The starting design is a 93-residue helical minibinder that rests its first two helices against a mostly helical patch on its target, a YgiT-type zinc finger domain-containing protein from Paenibacillus.

Target sequence: MYNEGQLHQTCRCGGEMIIHMHTLIYKGKVKITNVPVFMCQSCFQYKPHPAVKNDLSRLIQELGGNPKRSRFSFTEHNEWASVVNDTFNDNGGRVEVLEQAVQQALSERIDLLLDLFRIASEAADKKWMEELEDRLLRLVPHTVSRIV

Starting binder: SIAALIAALIRALRLYIGAVRSGSSRRIQRRYARLVRDIIRRGSQDEERLQLVLELLAEAAREHPELIEELIAQASEDFQEAYREFLRRRRSQ

This is the structural model for those sequences.
């Protein structure tokens, strides 16, 4: 019953894991900034957030075993990470108000992507439409559609 | 079509410029800025579209230089270089 996109979860140690924007260093050569992770406030273990785990794994696979030295933001590879990172920066990194702010930002980003999709459709740009659909798929599962 | 893309860029630029000049919230200004940036990014992936996008932005910069400069600064490094080269070529003519 655990909902993806939540910004808290329980650590195996019993502590609380809270979202943090992390820099991963791959093979000592590639710095991937702004990766959303859960970080335990008690034992300080961390792991990629479920919403980005698959895209991060695919990115690591594409970089290969001997990548060239580089630095880039993970927000270029996952739309949910982009939304959360923007929201985090807008709120000074304060986690306690972040949940509601993320939901509002998700709704706004979805509306923006739908506007772009309409434009791409009017331009008959099939590749752009496919890109926008992939970006939307990273957001829709994390919206809160509560009837309560 | 190329015409639909360019029309969308013109409309998005007008929305952004209007939001800034009317003093709309920072959230609204960022929304329109992101809309412009995504259209520019897509238009820049094709050489013919890139030329038209550059011409449009240079024309808009004549009237709103600071706003267009800010938008371009948020684009990719490759696009920023393409814009500078475009401006350099126009001056040498």
């Amino acid at each position: 019953m655990y909902n993806e996109g939540q910004l808290h979860q329980t650590c195996r140690c019993g502590g609380e894991m809270i979202i943090h924007m992390h820099t991963l260093i791959y093979k000592g050569k590639v710095k991937i900034t702004n990766v959303p992770v859960f970080m335990c406030q008690s034992c300080f273990q961390y792991k990629p957030h479920p919403a980005v785990k698959n895209d991060l794994s695919r990115l690591i696979q594409e970089l290969g075993g001997n990548p060239k030295r580089s630095r880039f933001s993970f927000t270029e590879h996952n739309e949910w990470a982009s939304v959360v990172n923007d929201t985090f920066n807008d709120n000074g990194g304060r986690v306690e108000v972040l949940e509601q702010a993320v939901q509002q930002a998700l709704s706004e980003r979805i509306d923006l992507l739908l506007d772009l999709f309409r434009i791409a459709s009017e331009a008959a740009d099939k590749k752009w439409m496919e890109e926008l659909e992939d970006r939307l798929l990273r957001l829709v599962p994390h919206t809160v559609s509560r009837i309560v | 079509s190329i015409a639909a893309l360019i029309a969308a860029l013109i409309r998005a630029l007008r929305l952004y410029i209007g939001a800034v000049r009317s003093g709309s919230s920072r959230r609204i200004q960022r929304r329109y800025a992101r809309l412009v940036r995504d259209i520019i990014r897509r238009g820049s992936q094709d050489e013919e579209r890139l030329q038209l996008v550059l011409e449009l932005l240079a024309e808009a910069a004549r009237e709103h230089p600071e706003l267009i400069e800010e938008l371009i600064a948020q684009a990719s490094e490759d696009f920023q270089e393409a814009y500078r080269e475009f401006l350099r070529r126009r001056r040498s003519q």

The binder's L5, A8, L35 and I39 cover a hydrophobic strip formed by the target's L112, L116, I119 and W128. Around it, binder arginines pair with acidic target side chains. All structures and outcomes here are computed, and none has been confirmed by experiment. Each variant is built on the current lead, which is at first the starting design.

Is R to N at position 31 expected to keep, gain or lose binding? This helix 2 arginine lies against the target's L112, forms a salt bridge with D115 and hydrogen bonds to the backbone of E108. The variant is likely to lose binding. It yields no reliable pose, though asparagine may simply be too short to reach those partners.

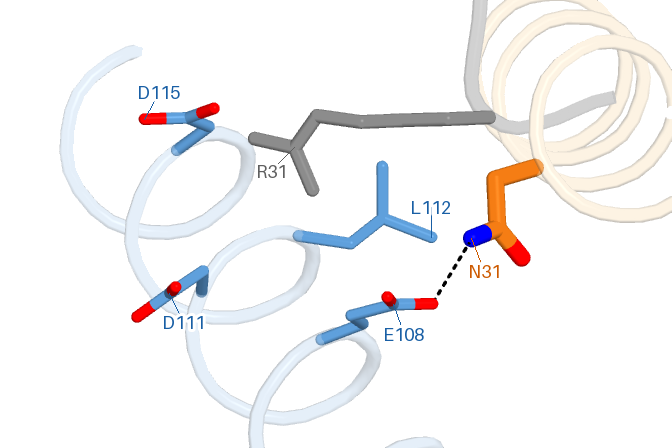
R to N at position 31, with the old side chain in gray, the new one in orange and target residues E108, D111, L112 and D115 in blue. Only one of the repeated predictions is pictured each time, with dashes for its possible hydrogen bonds; some don't hold up in repeat predictions, and the text doesn't count them.

How would the binder fare with I to L at position 40, a helix 2 site with no stable target contact? Likely on par with the current lead, which stays. Leucine also remains clear of the target, and the binder's R31 loses its hydrogen bond to the target's E108 at no apparent cost.

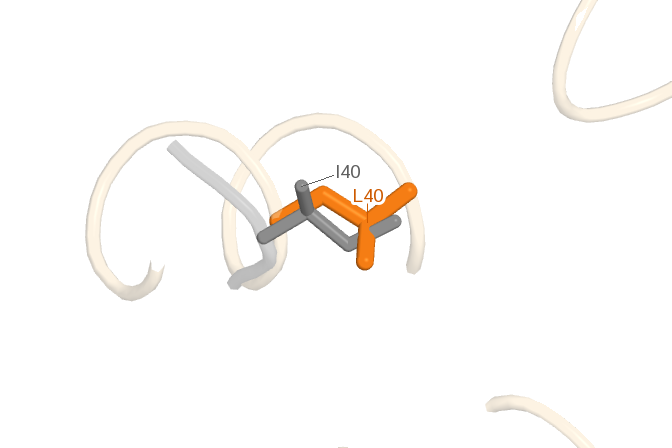
I to L at position 40, with no target residue close enough to draw.

Does R to W at position 42 improve affinity? Here a helix 2 arginine pairs with the target's D125 and leans on W128. No, predicted affinity drops sharply. There is no trustworthy pose to inspect, but tryptophan gives up the charge, and its rigid rings may fit poorly where a flexible chain sat.

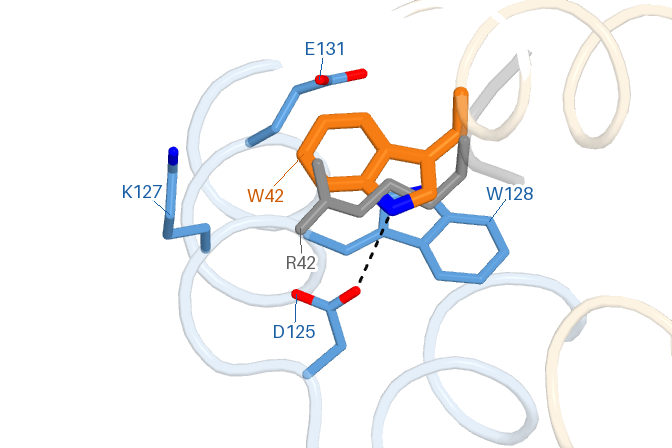
R to W at position 42, with target residues D125, K127, W128 and E131.

Should we expect S to R at position 92, in helix 5 and without a lasting target contact, to change binding? The variant is likely to bind about as well as before. The arginine finds no partner either, and the current lead stands.

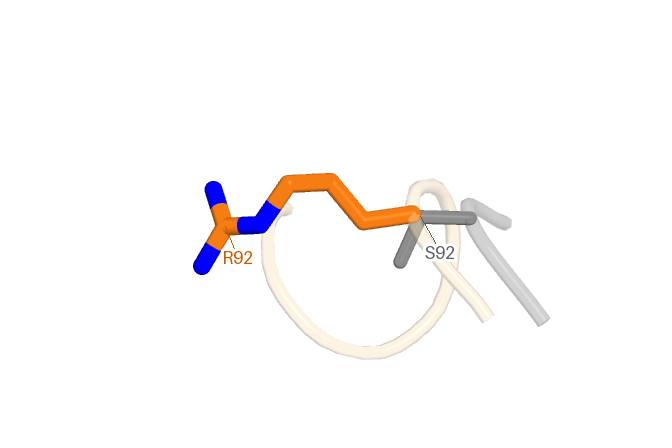
S to R at position 92, with no target residue near enough to show.

What if the binder carries L to W at position 35, where helix 2 meets the target's L112 and L116? It is likely far worse than the current lead. No dependable pose emerges, so crowding of a leucine-sized space is a plausible but unconfirmed cause.

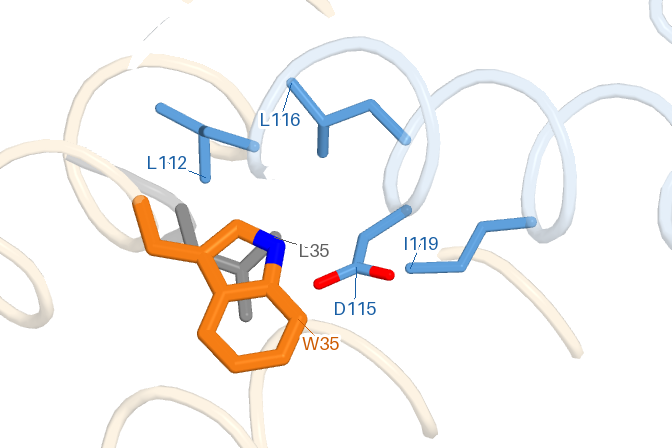
L to W at position 35, with target residues L112, D115, L116 and I119.

Does affinity rise with R to Y at position 31, replacing the arginine that touches the target's E108, L112 and D115? Yes, predicted affinity improves, and this variant becomes the current lead. Tyrosine sits against the target's D111 and L112, hydrogen bonds to their backbone and also hydrogen bonds to D115. A broad ring with a polar tip seems to suit this helix surface well enough to outweigh the lost salt bridge.

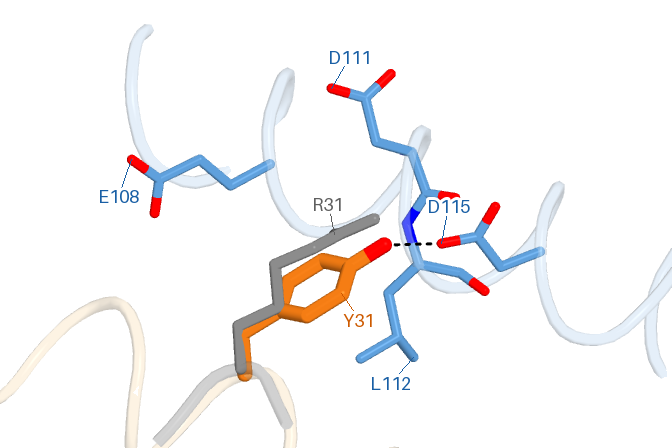
R to Y at position 31, with target residues E108, D111, L112 and D115.

Would R to P at position 41 keep, gain or lose binding? This helix 2 arginine pairs with the target's E131 but also sits near the positively charged R135. A large loss is predicted, with no reliable pose. Proline cannot form the salt bridge, and since it lacks a backbone amide hydrogen, it probably disrupts the helix that carries most of the interface.

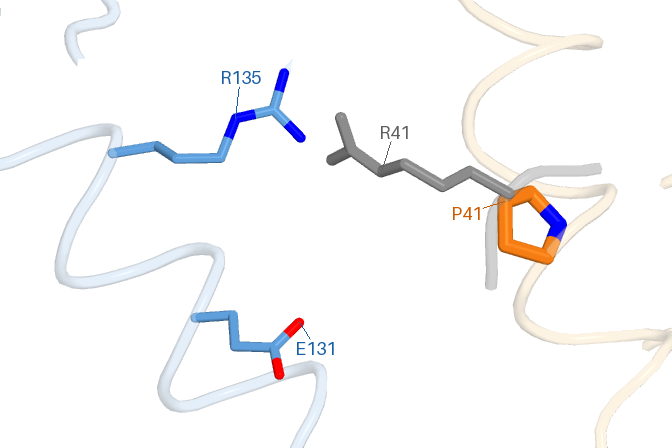
R to P at position 41, with target residues E131 and R135.

How would L to F at position 5 fare, where helix 1 touches the target's W128? Likely far better, so F5 joins Y31 in the current lead. Phenylalanine keeps the same partner, and its larger aromatic face presumably covers the tryptophan more fully. The gain comes even though the binder's R30 loses its salt bridge to the target's D90.

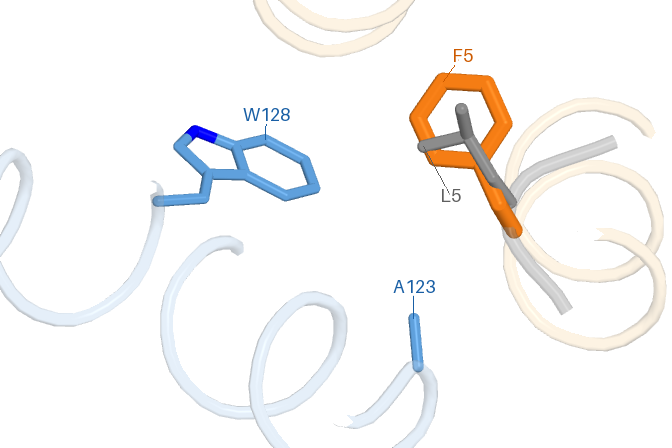
L to F at position 5, with target residues A123 and W128.

Is affinity improved by R to L at position 49, in place of a helix 3 arginine paired with the target's D125? No, predicted affinity is steady, and the mutation is not kept. Leucine has no consistent target contact, while the binder's R30 regains the target's D90. The lost salt bridge may be dispensable because the binder's R42 also pairs with D125.

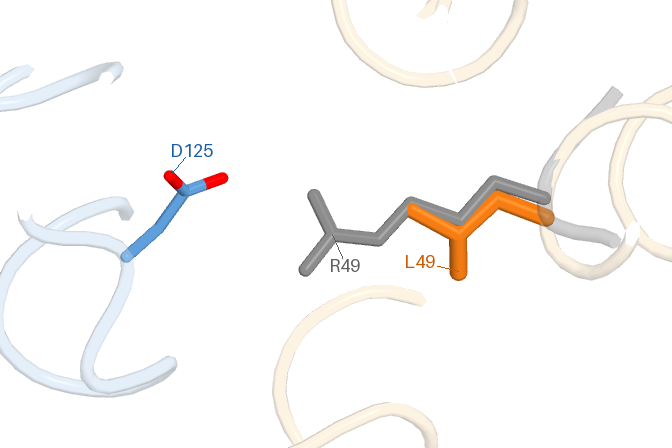
R to L at position 49, with target residue D125.

What happens to binding with A to I at position 4, A to M at position 8 and L to Y at position 35 together? The alanines touch the target's A123 and I119 respectively, and the leucine touches L112 and L116. The variant is likely to lose a great deal of binding.

The new I4 adds the target's E122, M8 stays on I119, and Y35 meets D115, L116 and I119 while leaving L112. Among other shifts, the binder's Y31 loses its hold on the target's D111. The extra bulk may displace the helices, which would fit the tryptophan result at position 35, but no single mutation can be blamed.

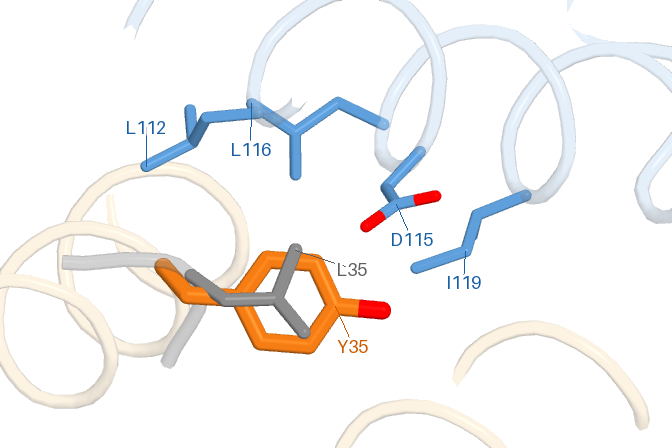
L to Y at position 35, with target residues L112, D115, L116 and I119.

Were the binder to carry D to I at position 38, how would it compare? This helix 2 aspartate rests on the target's L116 and forms a salt bridge with R135. The variant is likely far worse than the current lead. Isoleucine contacts the target's L112 and L116 but cannot pair with R135, which suggests that charge matters more here than added hydrophobic surface.

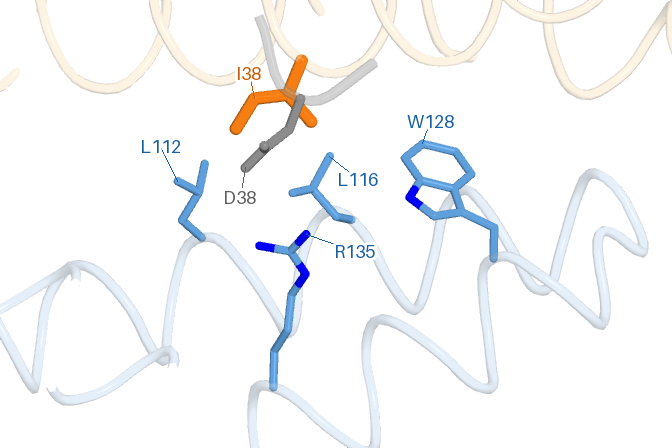
D to I at position 38, with target residues L112, L116, W128 and R135.

Does I to L at position 39, where helix 2 lies against the target's I119, improve affinity? No, predicted affinity drops. Leucine still touches the target's I119 and also reaches W128, so the contacts do not explain the loss. Isoleucine's branching may just fit better.

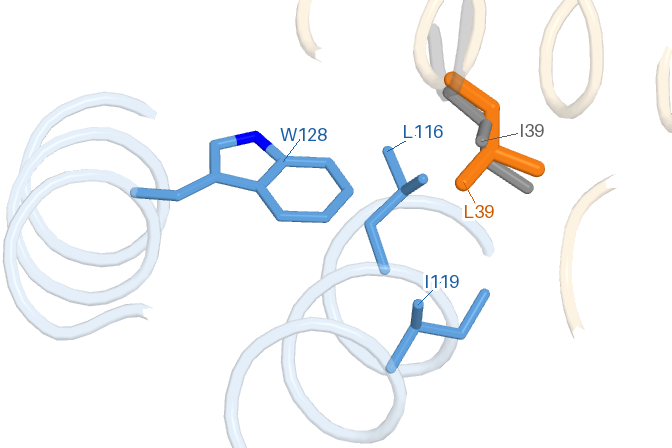
I to L at position 39, with target residues L116, I119 and W128.

Is Y to K at position 31 expected to keep, gain or lose binding, given the tyrosine's contacts with the target's D111, L112 and D115? It is likely to lose heavily. Lysine only grazes L112, and the binder's I39 slips off the target's I119. Even beside acidic residues, positive charge appears to be a poor substitute for the ring and its hydrogen bonds.

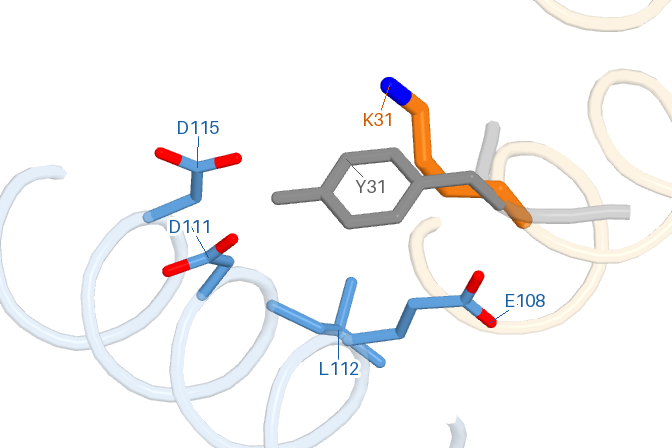
Y to K at position 31, with target residues E108, D111, L112 and D115.

How would the binder fare with S to N at position 1, A to M at position 33 and L to A at position 56? The serine makes a backbone hydrogen bond with the target's A123, while the others, in helices 2 and 3, have no stable target contact. The variant is likely better, and all three mutations pass into the current lead.

Asparagine keeps the hydrogen bond and also nestles against A123, while the binder's M33 and A56 stay off the target. Elsewhere, the binder's R11 and R30 pair with the target's E122 and D90. Its R34 is no longer near the target's like-charged R135, though its D38 now sits near the acidic E131. The gain could be direct or come from a subtle change in the fold, so the credit belongs to the set.

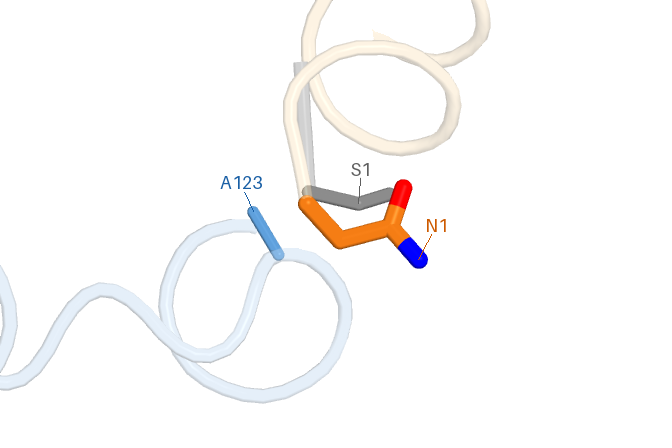
S to N at position 1, with target residue A123.

Does affinity improve with R to M at position 42, where arginine engages the target's D125 and W128? No, it is predicted to drop. Methionine retains the W128 contact without the salt bridge, and the binder's A4 loses touch with the target's A123. Together with the tryptophan variant, this suggests the position needs charge as well as packing.

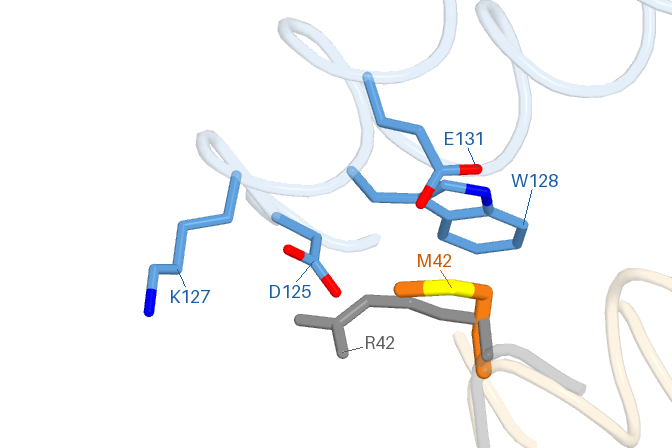
R to M at position 42, with target residues D125, K127, W128 and E131.

Would N to D at position 1, where asparagine touches and hydrogen bonds to the target's A123, alter binding? Binding is likely to hold about level, and the current lead stays. Aspartate makes the same contacts, probably because it has a similar shape and the hydrogen bond runs between backbones.

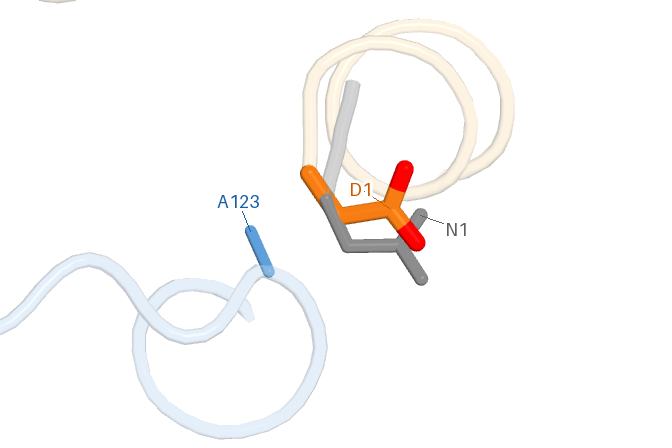
N to D at position 1, with target residue A123.

The best design overall is predicted to bind far better than the start, with a confidently modelled interface. It carries S to N at position 1, L to F at position 5, R to Y at position 31, A to M at position 33 and L to A at position 56.

Final binder: NIAAFIAALIRALRLYIGAVRSGSSRRIQRYYMRLVRDIIRRGSQDEERLQLVLEALAEAAREHPELIEELIAQASEDFQEAYREFLRRRRSQ

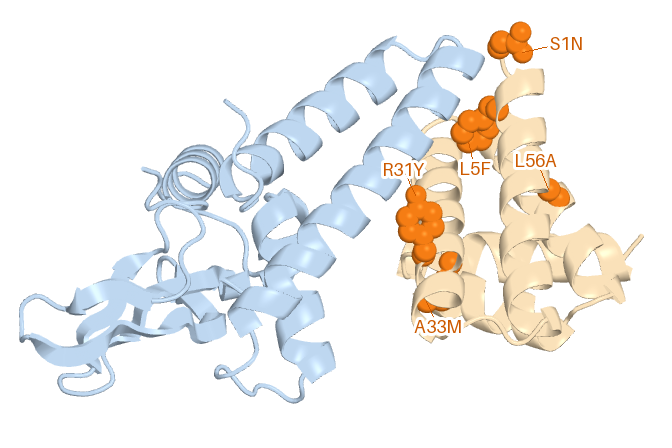
The final complex, with the target in pale blue, the binder in pale orange and side chains that differ from the start as orange spheres.

Against this target, the predictions favor an aromatic residue at each end of the hydrophobic strip: phenylalanine at binder position 5 for the target's W128, and tyrosine at position 31 for its D111, L112 and D115. Between them, they favor medium-sized aliphatic side chains, leucine at position 35 and isoleucine at 39. Along the edge they favor matched charges, with aspartate at position 38 facing the target's R135 and arginine at 42 facing its D125.

Binder positions 40, 49 and 92 tolerate the mutations tried, and position 1 accepts asparagine or aspartate. The predictions argue against large rings at 35 or 42, asparagine or lysine at 31, proline within helix 2, and trading the salt bridges at 38 and 42 for hydrophobic contact alone.